A minibinder against RuvC from Lawsonia intracellularis

A phenylalanine stood out from a helix rich in arginine, offering a broad aromatic face in an otherwise strongly basic neighbourhood. It belonged to the target, the crossover junction endodeoxyribonuclease RuvC from Lawsonia intracellularis, a member of an enzyme family that cuts Holliday junctions in DNA. All structures and binding effects described here were predicted by a model, and experiments might tell a different story.

Target sequence: MISVIGIDPGSRNTGWGIVHEVSGVLHLVCCGVIQPSCNGSFAERLAHIFQEISSIIMKYKPVEASVEQVFTAQNPLTALKLGQARGAAVVACANQGLLIKDYEATTIKKTLVGHGRATKEQVSFMVGRSLGVKPDWPIDTSDALATAICHLTIRRFENRTARVAKTL

Starting binder sequence: GEREELERLQRRAREALDDWKRAQRALGNEVPEFDDISEYAPAMEGAANYVADSDDPAARRVVRAHQAFQDVLDQ

This is the structural model for those sequences.
């Protein structure tokens, strides 16, 4: 059994989800969205993200973290704030000793749906199918779960394909 | 020998991948580009799961190509 926390970073909304795998079958453990108070400074919002992720890790005890990689956005200020929120979440994972892996949005889409131009709706559909539940969660939670599923899928194939791949 | 068996497995994996690529294009999907054949395995599974319920002949080919690739990995 392997337990992973998926994280979709954001300064206003940070999605998270915990998925575990038993013999190739994925199970949803818990998920949610962290929404720091808008009344605090930006630094206080980062601290809140750190504290909430730390609490989630202590409660559910995942051993690995899967985090969506920040891609350069059209708006540089938005990209910077996203990177800072991501940093808060990553530090919380690192302080708890989790192995951390980053995934680009296109990698998540390719893994869940089979191509990199998959829509958010297609990804959300596959999150539900992969976990065997009807999706009824906010988009930030869906994206976090997608990141966890992507990680577990790639992890499962890493050893299985090494023999075939090494001579290419 | 072991070398001949490995080469046979690699040919089967490549054939399955080529079939998968053609089927994905027939469904109107762009084929992802990876440097390593092993990196396609997660995408092949995702695609097969996504179209699992479809009767479209190209969707059936996606599922079959994925299964053929899985069979190679299980060797």
């Amino acid at each position: 059994m392997i337990s992973v926390i998926g994280i979709d970073p954001g300064s206003r909304n940070t999605g998270w989800g915990i998925v575990h795998e038993v013999s190739g079958v994925l199970h949803l453990v818990c998920c949610g969205v962290i929404q720091p108070s808008c009344n605090g400074s930006f630094a206080e919002r980062l601290a809140h993200i750190f504290q909430e992720i730390s609490s989630i890790i202590m409660k559910y005890k995942p051993v690995e973290a899967s985090v969506e990689q920040v891609f350069t956005a059209q708006n540089p200020l938005t990209a910077l704030k996203l990177g800072q929120a991501r940093g808060a979440a990553v530090v919380a994972c690192a302080n708890q000793g989790l192995l951390i892996k980053d995934y680009e949005a296109t990698t998540i889409k390719k893994t869940l749906v089979g191509h990199g131009r998959a829509t958010k709706e297609q990804v959300s559909f596959m999150v539900g199918r992969s976990l065997g539940v009807k999706p009824d969660w906010p988009i930030d939670t869906s994206d976090a779960l997608a990141t966890a599923i992507c990680h577990l899928t790639i992890r499962r194939f890493e050893n299985r394909t090494a023999r075939v791949a090494k001579t290419l | 020998g072991e070398r001949e068996e490995l080469e046979r497995l690699q040919r089967r994996a490549r054939e399955a991948l080529d079939d998968w690529k053609r089927a994905q294009r027939a469904l109107g999907n762009e084929v992802p580009e990876f440097d390593d054949i092993s990196e396609y395995a997660p995408a092949m599974e995702g695609a097969a799961n996504y179209v699992a319920d479809s009767d479209d002949p190209a969707a059936r080919r996606v599922v079959r190509a994925h299964q053929a690739f899985q069979d190679v990995l299980d060797q």

The binder had 75 residues and three helices. Its Ala41, Pro42, Glu45, Gln70 and Leu73 surrounded that phenylalanine, the target's Phe157, while its Tyr50 lay on a separate patch around the target's Met126. Each variant was made from the best design so far, called the baseline, and compared with it. All mutations were in the binder.

1. I37L and E45K together were computed to be strongly unfavorable. In the binder's second helix, Leu37 kept the contact that isoleucine had made with the target's Leu168 and also reached Ala165. Lys45 still lay against the target's Phe157, but the salt bridge from Glu45 to the target's Arg156 was gone. Putting a positive charge beside an arginine was the likelier cause, although the two mutations were not separated. The baseline stayed as it was.

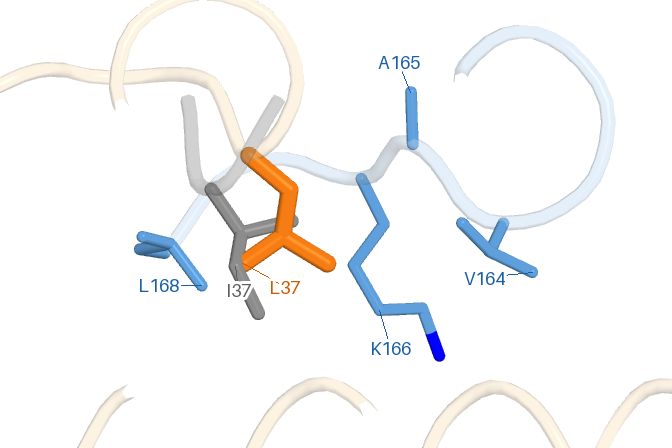
The I37L mutation beside target residues Val164, Ala165, Lys166 and Leu168, with the old side chain in gray, the new one in orange and the target in blue. Each close-up shows one of several predicted models, with close polar atoms joined by dashes; the discussion ignores those that don't recur across predictions.

2. With A43P, the modelled interaction got much weaker. Ala43, in the binder's second helix, had rested against the target's Lys110, and the proline variant could not be placed on the target with confidence. Proline restricts the backbone and has no amide hydrogen to donate, so its effect can depend heavily on its surroundings. There were no reliable new contacts to show what had happened, and the mutation was set aside.

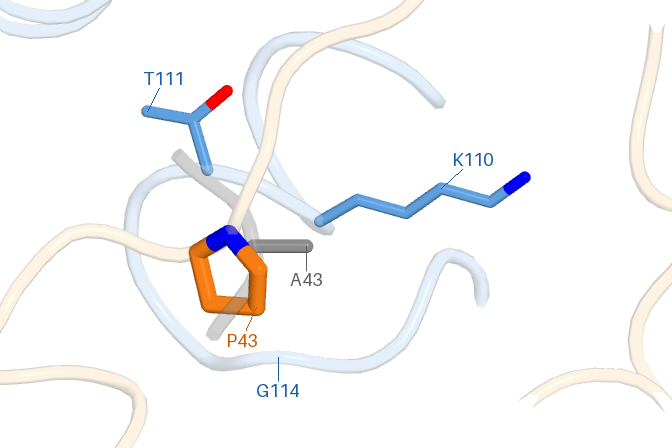
The A43P mutation with the target's Lys110, Thr111 and Gly114.

3. G46V was computed to be highly unfavorable. Gly46, in the second helix, had lightly brushed the target's stretch from Thr111 to Gly114, as well as Met126. With valine there, no dependable arrangement of the complex emerged. A glycine so near several target residues may be useful because it takes up little room, and a branched side chain plausibly kept the helix from settling against the surface. Glycine was retained.

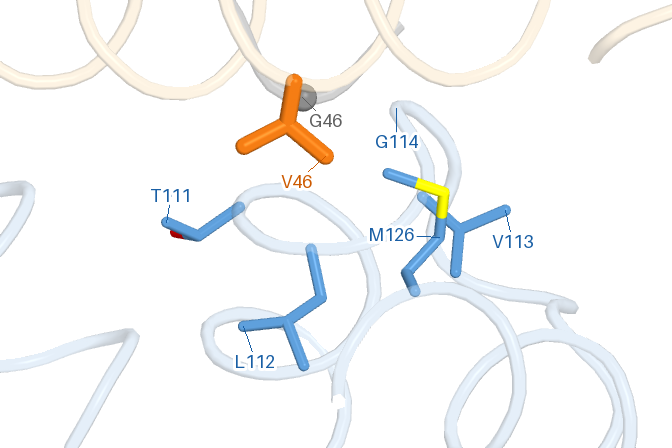
The G46V mutation among the target's Thr111, Leu112, Val113, Gly114 and Met126.

4. M44L left the modelled interaction essentially unchanged. Neither methionine nor leucine at this second-helix position made a consistent contact with the target, which probably explained why one hydrophobic residue could stand in for the other. The neighbouring Ala43 lost its packing against the target's Lys110 at no evident cost. The mutation was not carried forward.

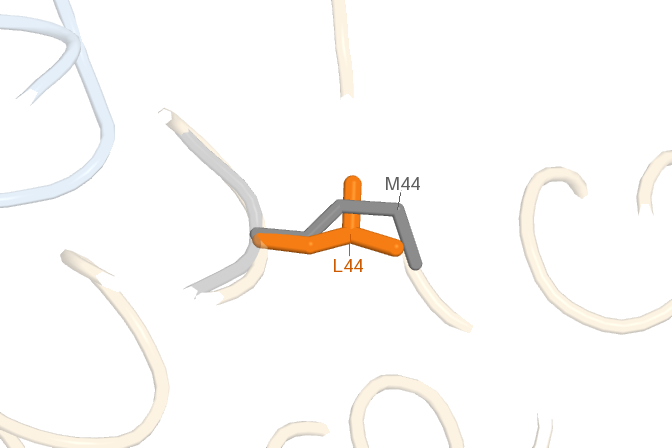
The M44L mutation, with no target residue near enough to be drawn.

5. Combining W20Y with Y50Q made the modelled interaction far weaker. Trp20, in the binder's first helix, had only grazed the target's Gly114. Tyr50, in the second, had covered the target's Val113, Gln122, Phe125 and Met126 and formed a hydrogen bond with Gln122. The variant's position on the target was uncertain. Glutamine can form hydrogen bonds but lacks a ring to cover a hydrophobic patch, making Y50Q a reasonable suspect, though replacing the tryptophan could also have disturbed the binder's fold. Both were dropped.

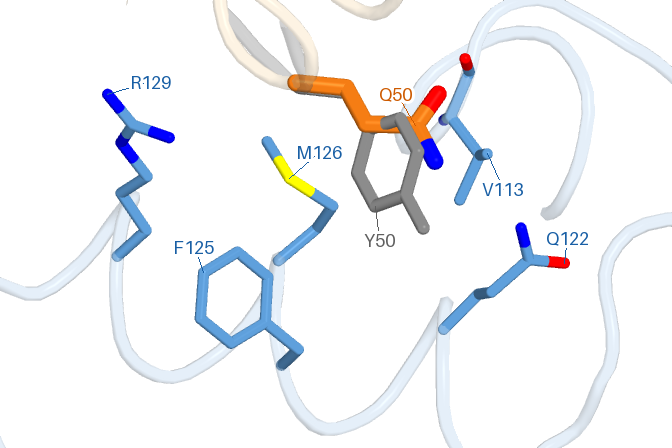
The Y50Q mutation facing the target's Val113, Gln122, Phe125, Met126 and Arg129.

6. L9D was computed to be about neutral. Leu9, in the first helix, had scarcely reached the target's Arg163, whereas aspartate packed against it and formed a salt bridge. The binder's Ala13 also met the target's Val164, and the backbone of its Val72 formed a hydrogen bond with Arg163, but its Gln10 lost a hydrogen bond to the target's Thr167. The gains and the loss may have cancelled, and an exposed salt bridge often adds little because water competes for both charges. The baseline did not change.

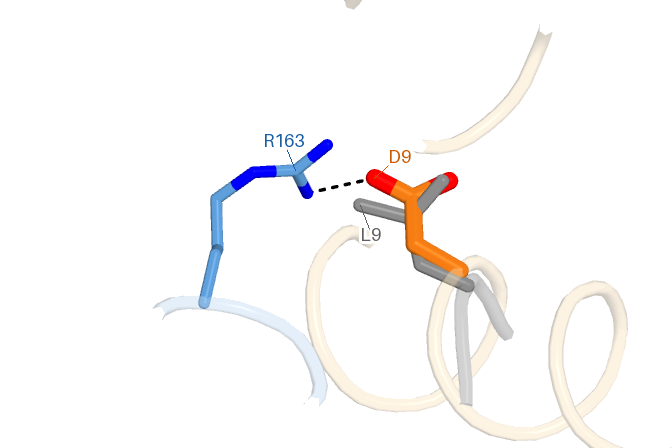
The L9D mutation next to the target's Arg163.

7. With L9I and D35S, the modelled interaction got stronger. Ile9 made only glancing contact with the target's Arg163 and Val164. In the loop before the second helix, Asp35 had had no lasting partner, but Ser35 formed a backbone-to-backbone hydrogen bond with the target's Leu168. The binder's Asp36 gained a hydrogen bond to the backbone of the target's Lys166, and its Ala13 packed against Val164. Its Gln10 switched from the target's Thr167 to the backbone of Arg163, while its Ala43 slipped from Lys110. The pattern suggested a better fit around the target's C-terminal tail, though neither mutation could be credited alone. This variant became the baseline.

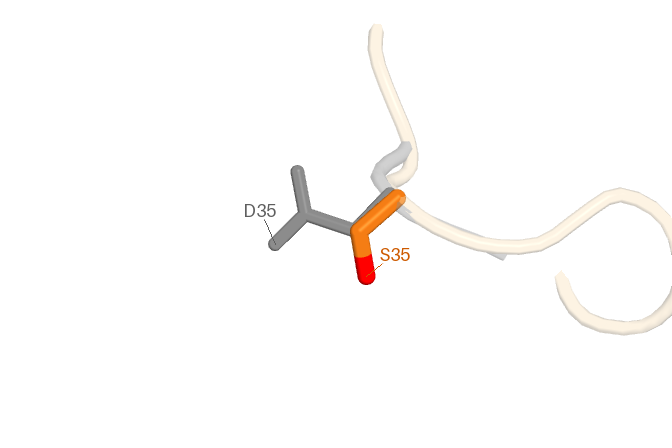
The D35S mutation, drawn without target residues because none lay close enough.

8. A43P, now made alongside Ile9 and Ser35, was computed to be favorable. In this baseline Ala43 had only skimmed the target's Lys110, Thr111 and Gly114, and proline restored packing against Lys110. Its ring could lie along the hydrocarbon part of the lysine side chain. The same mutation had been strongly unfavorable in variant 2, so the two intervening changes may have altered how this helix met the target, although the contacts did not fully explain the reversal. Pro43 joined Ile9 and Ser35 in the baseline.

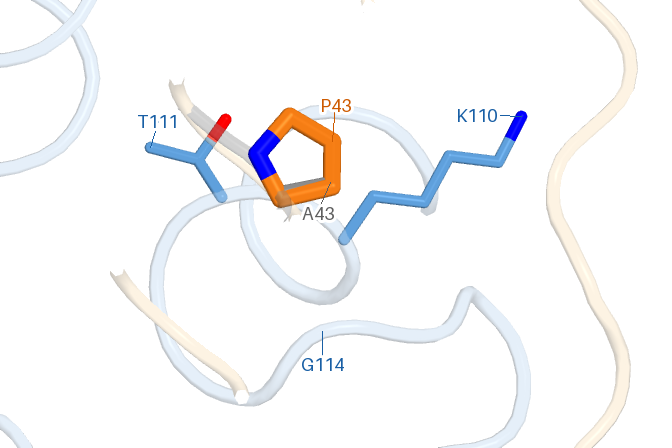
The A43P mutation near the target's Lys110, Thr111 and Gly114.

9. The pair N29E and Q70L was computed to be very unfavorable. Asn29, in the binder's loop, had leaned on the target's His115. Gln70, in the third helix, had packed against the target's Phe157 and formed a hydrogen bond with Arg160, a bond that a leucine side chain could not supply. The variant gave no trustworthy model of the complex, and the blame could not be divided between the mutations. Neither was kept.

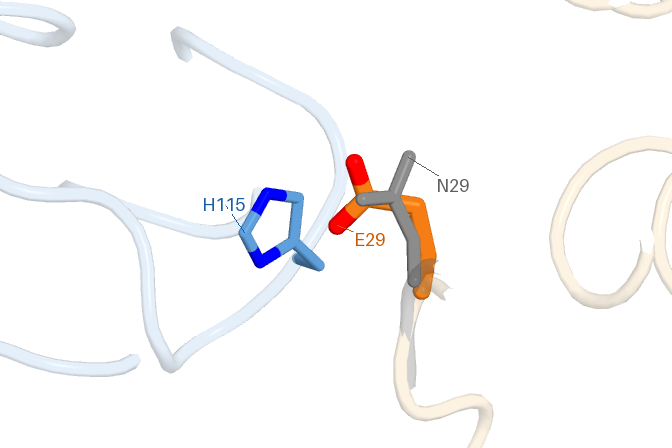
The N29E mutation beside the target's His115, with the variant laid onto the earlier design's pose.

10. The modelled interaction weakened sharply with E30R and Y40I. The binder's loop residue Glu30 had formed a salt bridge with the target's Arg117, and arginine put a like charge there instead. In the second helix, Tyr40 had packed against the target's Leu168, while the shorter isoleucine found no regular partner. The first helix also lost the contacts of Leu6 and Gln10 with the target's Arg163, and of Ala13 with Val164. Charge repulsion and poorer packing on the tail could each have contributed, and the baseline stood.

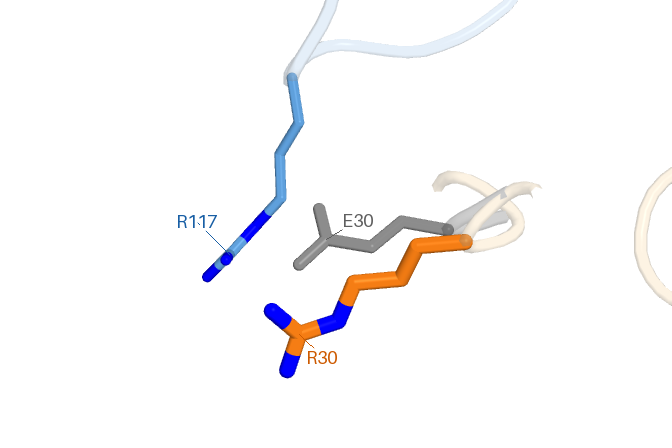
The E30R mutation and the target's Arg117.

11. R61E made no appreciable difference to the modelled interaction. Position 61, in the third helix, had no stable contact with the target as either arginine or glutamate. The binder's Glu30 lost its packing against the target's Arg117, with little consequence. Making the binder more negative might seem to suit a basic site, but this charge was apparently too far from a partner to matter. Arg61 remained.

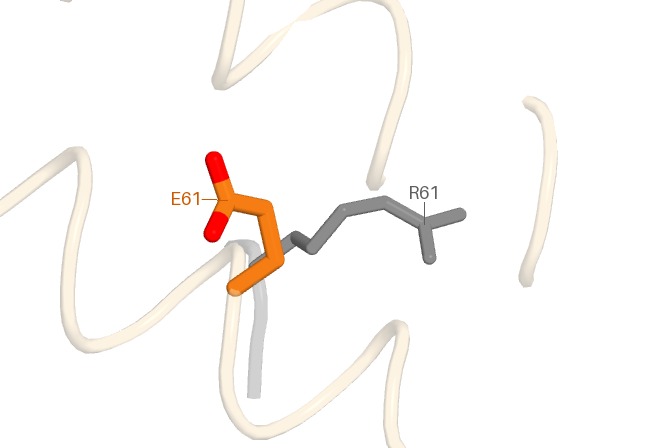
The R61E mutation, with no target residue within drawing range.

12. Q70V on its own was computed to be strongly unfavorable. Valine still packed against the target's Phe157 but could not reproduce the hydrogen bond from Gln70 to Arg160. Farther away, the salt bridge between the binder's Glu30 and the target's Arg117 disappeared too. This single mutation suggested that hydrophobic contact was not enough at position 70, where glutamine offered both a stem for packing and a polar tip for the arginine. Gln70 was kept.

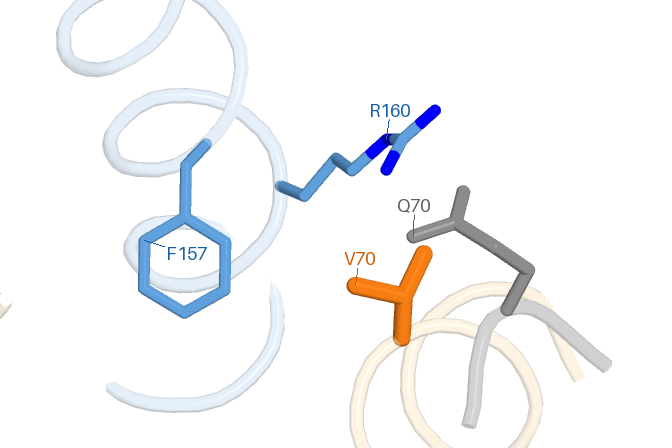
The Q70V mutation against the target's Phe157 and Arg160.

13. With F34Y and S38A, the modelled interaction held about level. Tyr34, in the loop, touched the target's Lys110 and Leu168 as faintly as phenylalanine had in the baseline. Ala38, in the second helix, preserved serine's packing against the target's Thr161 and Ala165. One mutation added a hydroxyl and the other removed one, and neither group appeared to matter to the interface. The baseline was left alone.

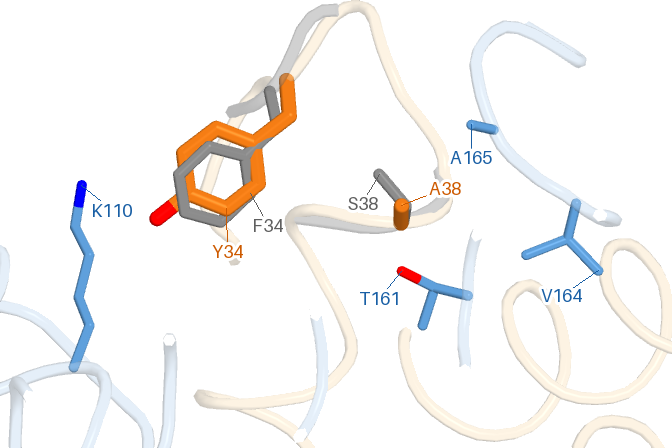
The S38A and F34Y mutations with the target's Lys110, Thr161, Val164 and Ala165.

14. R14K together with P43K left the modelled interaction much weaker. Lys14, in the first helix, packed against the target's Leu168 as arginine had. Lys43 likewise still touched the target's Lys110, but the binder's neighbouring Pro42 lost its contact with Thr111. Exchanging a compact, rigid ring for a flexible positive side chain beside another lysine seemed the more disruptive change, although a contribution from R14K could not be excluded. Both mutations were discarded.

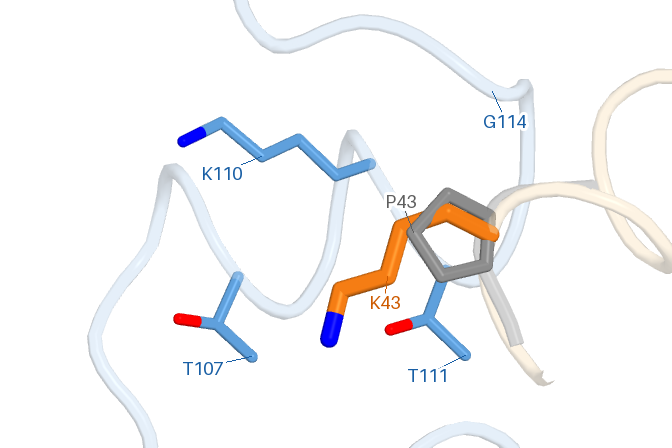
The P43K mutation amid the target's Thr107, Lys110, Thr111 and Gly114.

15. Y50K was computed to be highly unfavorable. Lysine kept contact with the target's Val113 and Met126, but gave up tyrosine's packing against Phe125 and Gln122 and its hydrogen bond to Gln122. The binder's Glu30 gained packing against the target's His115 and hydrogen bonds to the backbone of Gly116 and Arg117, which did not compensate. Consistent with variant 5, the patch appeared to need a broad aromatic ring with a polar tip, and a positive charge near the target's Arg129 may have added to the cost. Tyr50 stayed.

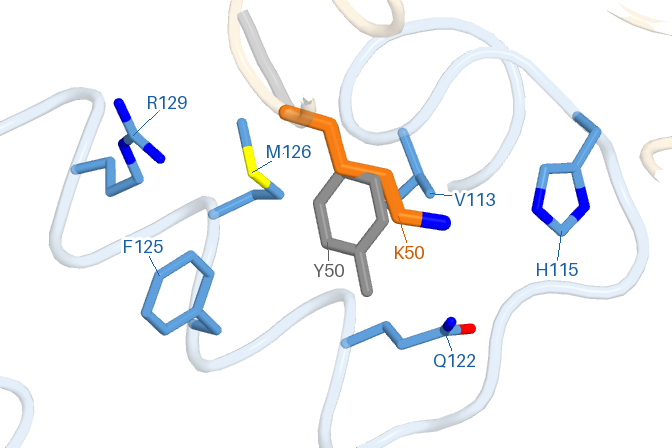
The Y50K mutation with the target's Val113, His115, Gln122, Phe125, Met126 and Arg129.

16. Under A41L and Q70L, the modelled interaction became far weaker. Leu41, in the second helix, packed against the target's Phe157 as alanine had, but Leu70 lost both that ring and the hydrogen bond to Arg160, which it now hardly reached. The binder's Gln10 and Asn29 gained hydrogen bonds to the target's Thr167 backbone and His115, respectively, while the first helix lost its contacts with Arg163 and Val164. Crowding around Phe157 was possible, though losing Gln70 had been costly by itself in variant 12, so the effect of A41L remained unresolved. The pair was not adopted.

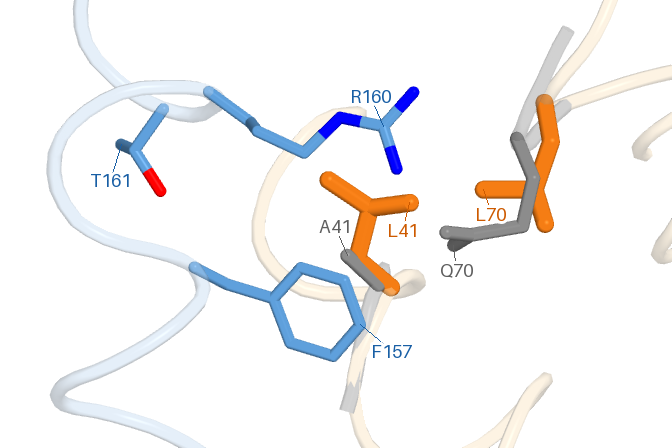
The A41L and Q70L mutations around the target's Phe157, Arg160 and Thr161.

17. A41D was computed to be strongly unfavorable. The methyl group of Ala41 had sat against the target's Phe157, and with aspartate the binder no longer had a well-defined placement. Despite the target's nearby arginines, this position faced an aromatic ring, where a carboxylate would probably shed water without gaining a good partner. Alanine was retained.

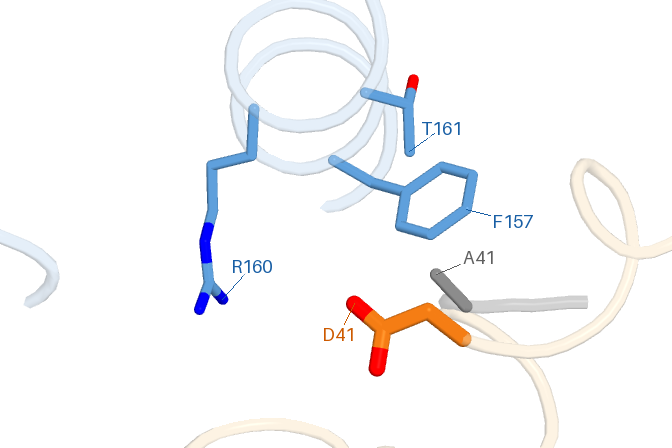
The A41D mutation beside the target's Phe157, Arg160 and Thr161.

The best design overall was variant 8, carrying L9I, D35S and A43P. Its predicted binding was far stronger than that of the starting design, and its interface was modelled with confidence.

Final binder sequence: GEREELERIQRRAREALDDWKRAQRALGNEVPEFSDISEYAPPMEGAANYVADSDDPAARRVVRAHQAFQDVLDQ

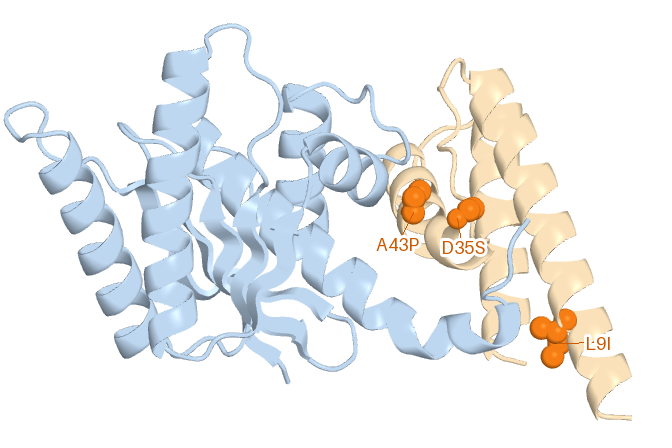
The whole final complex, with the target in pale blue, the binder in pale orange and the side chains that differ from the start as orange spheres.

The predictions favored a binder that enclosed the target's Phe157 with compact nonpolar residues, Ala41 and Pro42, together with Leu73 and a Gln70 that also reached the target's Arg160. They favored the aromatic ring and hydroxyl of Tyr50 on the target's Val113, Gln122, Phe125 and Met126, with a side-chain-free Gly46 nearby. Around these patches, the binder's Glu30, Glu45, Asp53 and Asp74 paired with the target's Arg117, Arg156, Arg129 and Arg160, respectively, though none was tested alone. Backbone hydrogen bonds from binder positions 35 and 37 held the target's tail, and Pro43 against the target's Lys110 helped only once Ile9 and Ser35 were present.

The modelled interaction tolerated the changes tried at binder positions 34, 38, 44 and 61, and gained nothing overall from an extra salt bridge at 9. The predictions argued against added bulk at 46, a negative charge at 41, a purely hydrophobic residue at 70 and loss of the ring at 50. Less directly, they also discouraged positive residues at 30, 43 and 45, where the binder faced the target's own positive charges.